The target is a GyrI-like small molecule binding domain-containing protein from Actinomycetota.

Target sequence: MAKVDLTQQVEAYRARVGRFDVVTVPPLTYLMVDGHGDPNTSDAYRDAVSSVFPLAYALKFLSKRELDRDYGVPPLEALWSADDMAAFTTTRDTSRWDWTLLNLVPGWVSPEHVEAARAQVARKGGAPVLDAVRLEPFDEGLVVQTLHVGPYDAEGPVLATLHDEVIPGRGLRMTGRHHEVYLNDARRTAPERLRTILRQPVEPVEPVEPELP

Starting minibinder sequence: NFRELLDEAEELYDEVEEFYELIQKTPKPYIEYEIELMVLVLEYDELREEFVEEYEKNGDSLTEEEREEAEEIMRLLREILEILQKIKERLSQ

All structures and binding effects described here are computed, and none has been tested by experiment.

What happens if the binder's isoleucine 31 changes to glutamate, glutamate 34 to aspartate and leucine 42 to glutamine? All three sit on its second helix, where Ile31 rests against the target's Arg46, Glu34 forms a salt bridge with that arginine, and Leu42 lies on the target's Pro54 and Tyr57.

Predicted binding is much weaker, and the model cannot place the binder reliably. Making two nonpolar contacts polar while shortening a charged one may cost too much, though the effects cannot be separated. The starting design remains the template, the best design so far, on which further mutations are made.

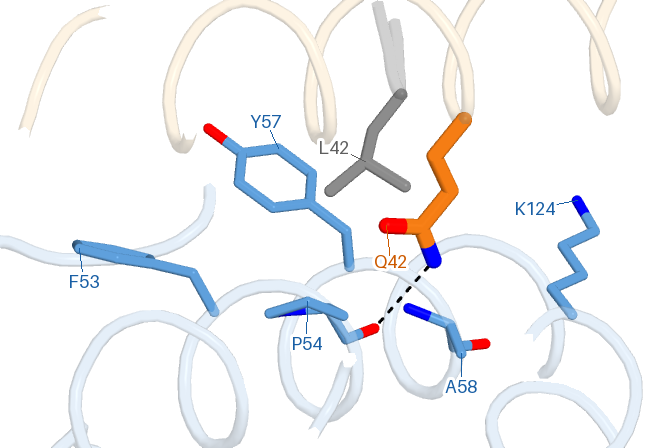
Leucine 42 to glutamine, with the old side chain in gray, the new one in orange and target residues, including Phe53, Pro54 and Tyr57, in blue. The close-ups each come from a single predicted structure, whose polar contacts are dashed; the text goes by what most predictions agree on, which may be fewer bonds.

How does the binder fare with glutamate 32 to arginine, valine 39 to asparagine and glutamate 50 to tyrosine? Along the second helix, Glu32 touches the target's Arg187, Val39 touches its Tyr57, and Glu50 pairs with its Lys64.

Predicted binding is greatly improved. Arg32 lies against the target's Tyr182 and Leu194 and hydrogen bonds to its Leu183 backbone. Asn39 meets the target's Phe53 as well as Tyr57, and Tyr50 rests on its Arg65. The binder's Glu49 loses its salt bridge to Arg65 while Glu8 gains one, and its Leu22 and Tyr33 pick up the target's Thr189 and Ala186, respectively. Broader packing may explain the gain, but no single mutation can take the credit. All three enter the template.

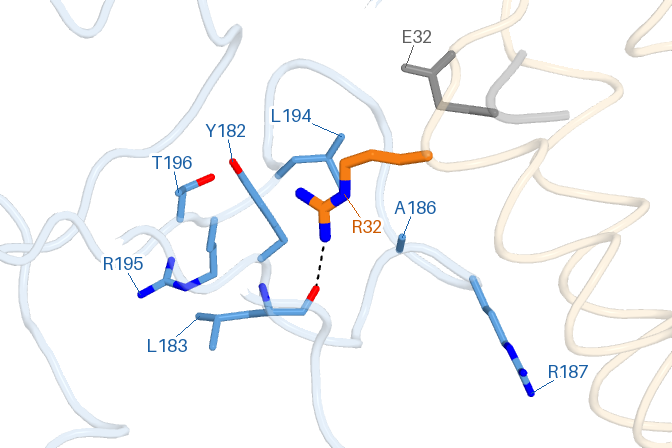
Glutamate 32 to arginine, with target residues including Tyr182, Leu183, Arg187 and Leu194.

Glu8, on the binder's first helix, now forms salt bridges with the target's Lys64 and Arg65. What does changing glutamate 8 to aspartate do?

By the model, this design is less likely to bind. Asp8 holds Lys64 but loses Arg65, and the binder's Tyr33 slips off the target's Ala186. Aspartate has the same charge but is one carbon shorter, so reach probably matters here. The template keeps Glu8.

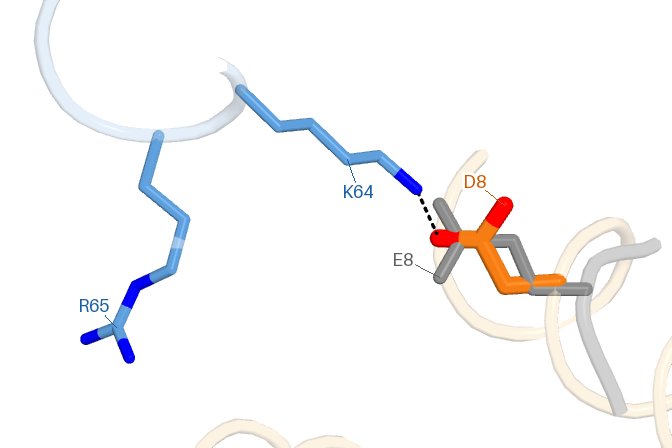
Glutamate 8 to aspartate, beside the target's Lys64 and Arg65.

What about glutamate 11 to leucine? This first-helix residue of the binder only grazes the target's Lys3.

Predicted binding is essentially unchanged. Leu11 makes no lasting contact, while the binder's Glu15 gains packing on the target's Arg187 and its Glu18 loses a salt bridge to the target's Arg188. Position 11 seems to contribute little in this template, and the mutation is not kept.

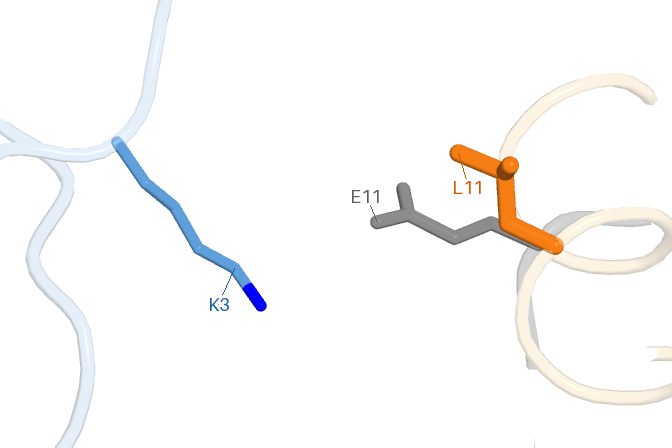
Glutamate 11 to leucine, near the target's Lys3.

The binder's Phe19, on the first helix, leans on the target's Arg187. Its Asn39 touches the target's Phe53 and Tyr57, and its Leu42 touches both of these and Pro54. What follows from phenylalanine 19 to tyrosine, asparagine 39 to alanine and leucine 42 to lysine?

Predicted binding drops sharply, with no dependable bound arrangement. Lysine would bring a long, charged side chain onto a patch of rings, alanine would offer less contact, and tyrosine would add a hydroxyl to accommodate. Any of these could contribute, and none is kept.

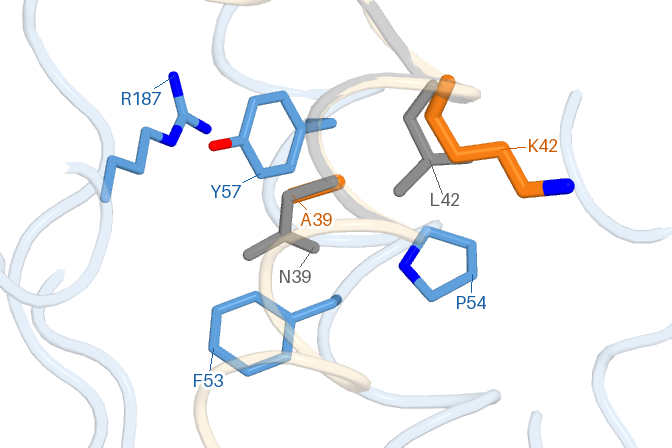
Leucine 42 to lysine and asparagine 39 to alanine, laid onto the template's pose, with the target's Phe53, Pro54, Tyr57 and Arg187.

Where do leucine 22 to methionine, tyrosine 33 to methionine and asparagine 39 to valine lead? The binder's Leu22, on the first helix, covers the target's loop from Arg187 to Ala190. Its Tyr33, on the second, packs against Ala186 and Pro191 of that loop and hydrogen bonds to the Thr189 backbone. Asn39 sits on the target's Phe53 and Tyr57.

Binding is predicted to be weaker. Met22 retains only Arg187 and Arg188, Met33 has no lasting contact, and Val39 touches Tyr57 alone. A looser hold on the loop is a plausible cause, since methionine lacks tyrosine's ring and hydroxyl, but all three positions lose contact. The template stands.

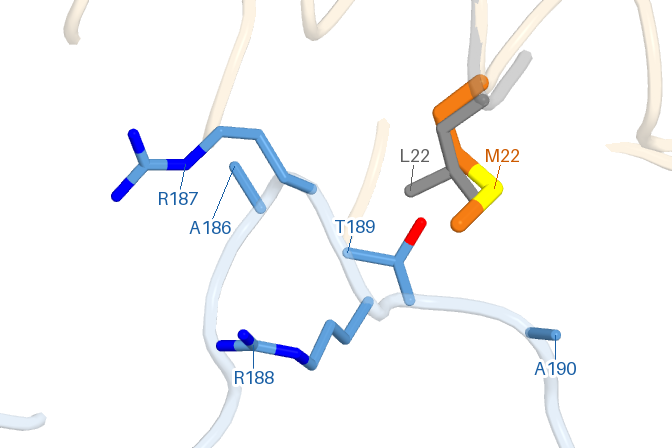
Leucine 22 to methionine, along the target's loop from Ala186 to Ala190.

What is the effect of phenylalanine 19 to methionine, glutamate 49 to isoleucine and tyrosine 50 to glutamine? In the template, the binder's Phe19 rests on the target's Arg187, its Glu49 pairs with the target's Lys124, and its Tyr50 rests on the target's Arg65.

The model finds this design far less likely to bind and gives it no trustworthy position. Aromatic rings can lie favorably against arginine, so losing both, along with a salt bridge, may account for the result. The mutations are set aside.

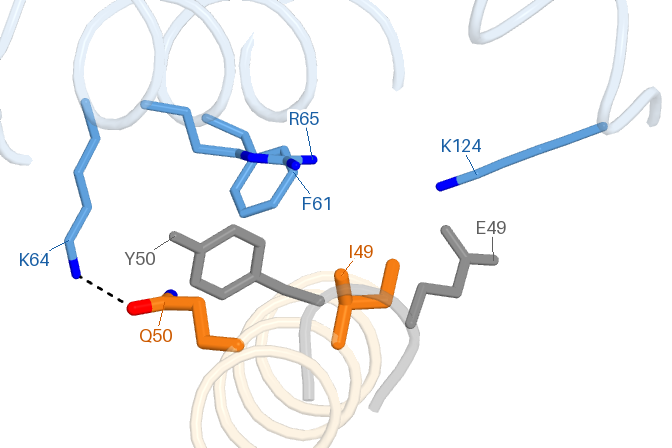
Tyrosine 50 to glutamine and glutamate 49 to isoleucine, with the target's Phe61, Lys64, Arg65 and Lys124.

Leu5, near the start of the binder's first helix, just brushes the target's Arg65. How does the design respond to leucine 5 to phenylalanine?

Predicted binding is greatly reduced. Phe5 makes no sustained contact with the target, and the contacts do not explain so large a loss. The bulkier ring might disturb the packing of the binder's own helices. Leu5 stays.

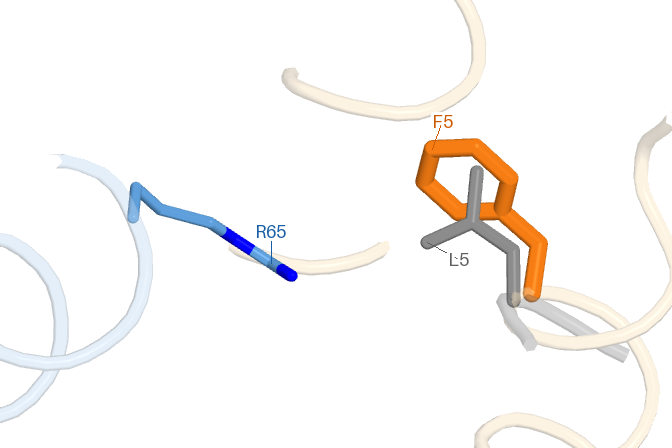
Leucine 5 to phenylalanine, near the target's Arg65.

What comes of combining glutamate 8 to leucine, leucine 42 to isoleucine and glutamate 49 to methionine? The binder's Glu8 pairs with the target's Lys64 and Arg65, Leu42 sits on its Phe53, Pro54 and Tyr57, and Glu49 pairs with its Lys124.

Predicted binding is far weaker, and no convincing complex emerges. The design removes acids that face positive charges, and isoleucine branches closer to the backbone than leucine, which may fit poorly. This design alone cannot apportion the loss, and the template is retained.

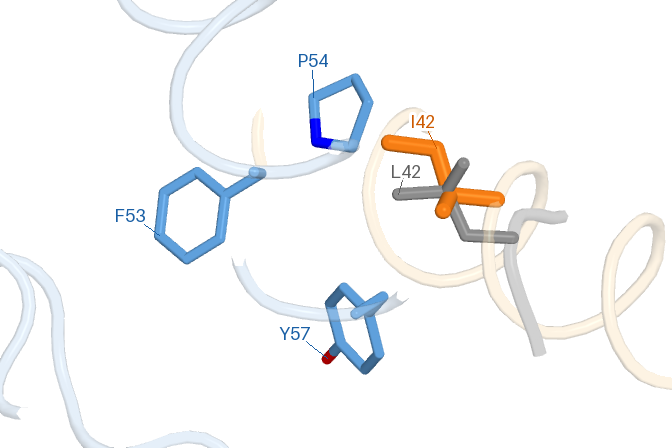
Leucine 42 to isoleucine, facing the target's Phe53, Pro54 and Tyr57.

And glutamate 8 to leucine alone, at the binder position that pairs with the target's Lys64 and Arg65?

Here too, predicted binding is greatly reduced. Leu8 forms no salt bridges and only skims Lys64. This mutation could therefore explain much of the preceding loss. Together with the milder decline for aspartate, it suggests that position 8 needs both negative charge and length. Glu8 is kept.

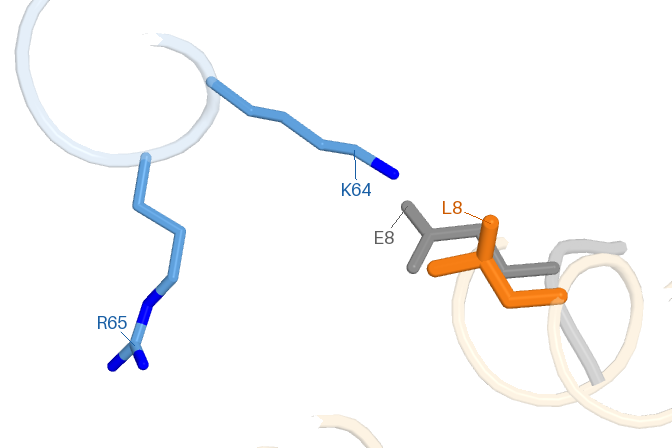
Glutamate 8 to leucine, beside the target's Lys64 and Arg65.

The binder's Arg32 packs against the target's Tyr182 and Leu194 and hydrogen bonds to its Leu183 backbone. What does arginine 32 to phenylalanine bring?

The design is less likely to bind, according to the model. Phe32 touches the target's Tyr152 and Tyr182 but gives up Leu194 and the hydrogen bond, and the binder's Glu43 loses a salt bridge to the target's Arg187. The site appears to prefer a long side chain that both packs and donates hydrogen bonds, so Arg32 remains.

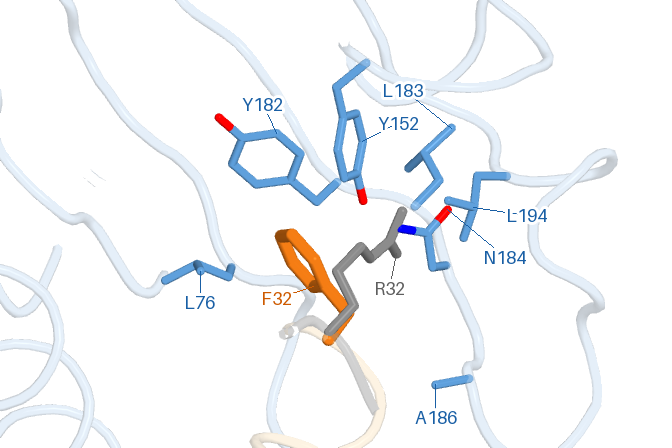
Arginine 32 to phenylalanine, among target residues including Tyr152, Tyr182, Leu183 and Leu194.

How does phenylalanine 19 to aspartate turn out, where the binder's ring lies against the target's positively charged Arg187?

Binding is predicted to be much weaker. Asp19 makes no stable contact, and the binder's Glu15 and Glu36 both lose their salt bridges to Arg187, with Glu36 losing its packing there too. The ring probably helps position the arginine for those acids, a job that a short side chain cannot do despite its opposite charge. The template keeps Phe19.

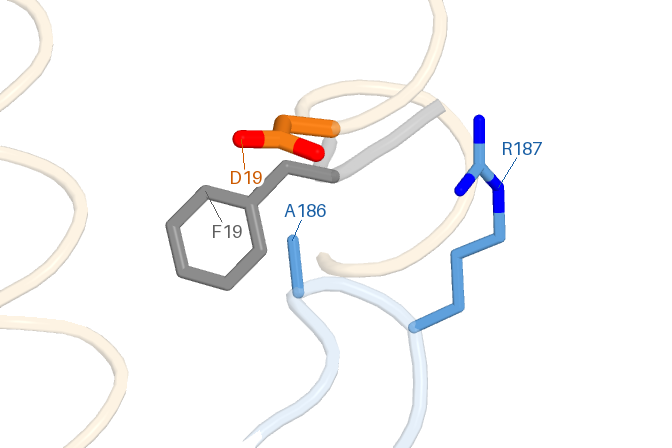
Phenylalanine 19 to aspartate, near the target's Ala186 and Arg187.

What if glutamate 8 goes to lysine, tyrosine 33 to phenylalanine and glutamate 46 to tryptophan? The binder's Glu8 pairs with the target's Lys64 and Arg65, and Tyr33 packs on its Ala186 and Pro191 while hydrogen bonding to its Thr189 backbone. Glu46, on the second helix, touches the target's Phe61 and pairs with Arg65.

Predicted binding falls steeply, and the binder's placement is uncertain. Lys8 would face like charges, Phe33 has no hydroxyl to donate a hydrogen bond, and Trp46 trades an acid for bulk. The charge reversal fits the other results at position 8 but is not isolated here. Nothing is carried forward.

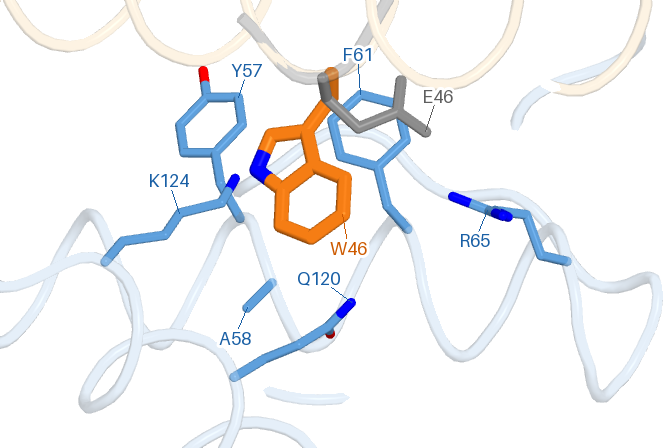
Glutamate 46 to tryptophan, with target residues including Tyr57, Phe61, Arg65 and Lys124.

The binder's Leu42 lies against the target's Phe53, Pro54 and Tyr57. What results from leucine 42 to alanine?

Predicted binding is much stronger. Ala42 touches the same residues with only a methyl group. The binder's Glu4 gains a salt bridge to the target's Lys64, and its Glu8 exchanges Arg65 for the target's Lys3 and Lys60, while its Ile35 and Met38 leave Phe53. A smaller side chain may let the helix settle more favorably. That would fit the losses with the larger glutamine, lysine and isoleucine, although each came with other mutations. Ala42 joins the template.

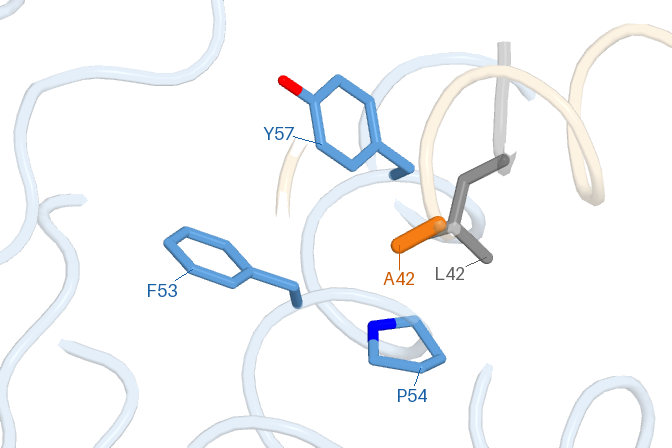
Leucine 42 to alanine, facing the target's Phe53, Pro54 and Tyr57.

What does glutamate 10 to arginine do, at a position on the binder's first helix that has no regular contact with the target?

The model shows about the same likelihood of binding. Arg10 also stays clear of the target, and although the binder's Ile31 loses contact with the target's Asn40, this seems to matter little. Charge is probably unimportant this far from the interface. The template is unchanged.

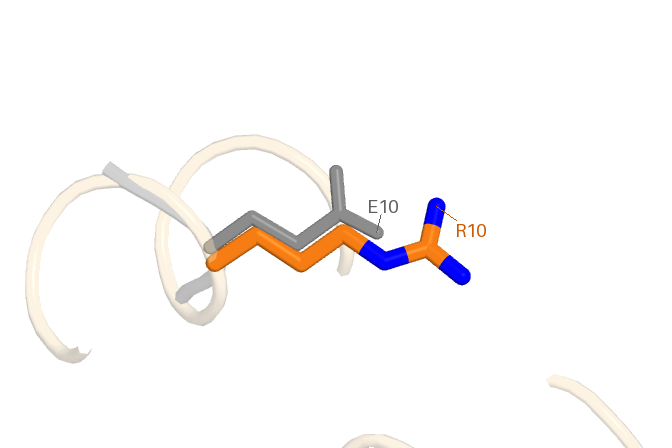
Glutamate 10 to arginine, with no target residue close enough to be drawn.

The best design overall carries glutamate 32 to arginine, valine 39 to asparagine, leucine 42 to alanine and glutamate 50 to tyrosine. Its predicted binding is far stronger than that of the starting design, and its interface is modeled with confidence.

Final sequence: NFRELLDEAEELYDEVEEFYELIQKTPKPYIRYEIELMNLVAEYDELREYFVEEYEKNGDSLTEEEREEAEEIMRLLREILEILQKIKERLSQ

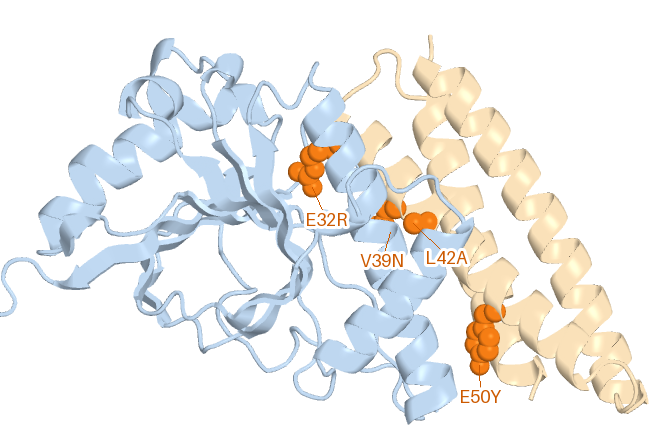
The final complex, with the target in pale blue, the binder in pale orange and the side chains that differ from the start as orange spheres.

What, then, does this target want from a binder? Against the target's Phe53, Pro54 and Tyr57, the predictions favor a small nonpolar side chain at binder position 42. At position 32 they favor arginine, which in the final model packs on the target's Tyr182 and Leu194 and hydrogen bonds to its Leu183, Arg195 and Thr196. The binder's Asn39 hydrogen bonds to the target's Tyr57, and its Tyr50 lies on the target's Phe61, Lys64 and Arg65, though neither was tested alone.

For the target's loop around Arg187, the predictions favor phenylalanine at binder position 19, supported by the acids Glu15 and Glu36. The binder's Leu22 and Tyr33 also hold this loop, with evidence only from combined mutations. The target's basic patch around Lys64 is best met, in the models, by a full-length glutamate at binder position 8, while Glu46 and Glu53 pair with the target's Lys124 and Arg65, respectively.

The predictions argue against shortening or removing the acid at binder position 8, putting aspartate at 19, placing phenylalanine at 5 or 32, and using bulky side chains at 42. The mutations tried at positions 10 and 11 make little predicted difference.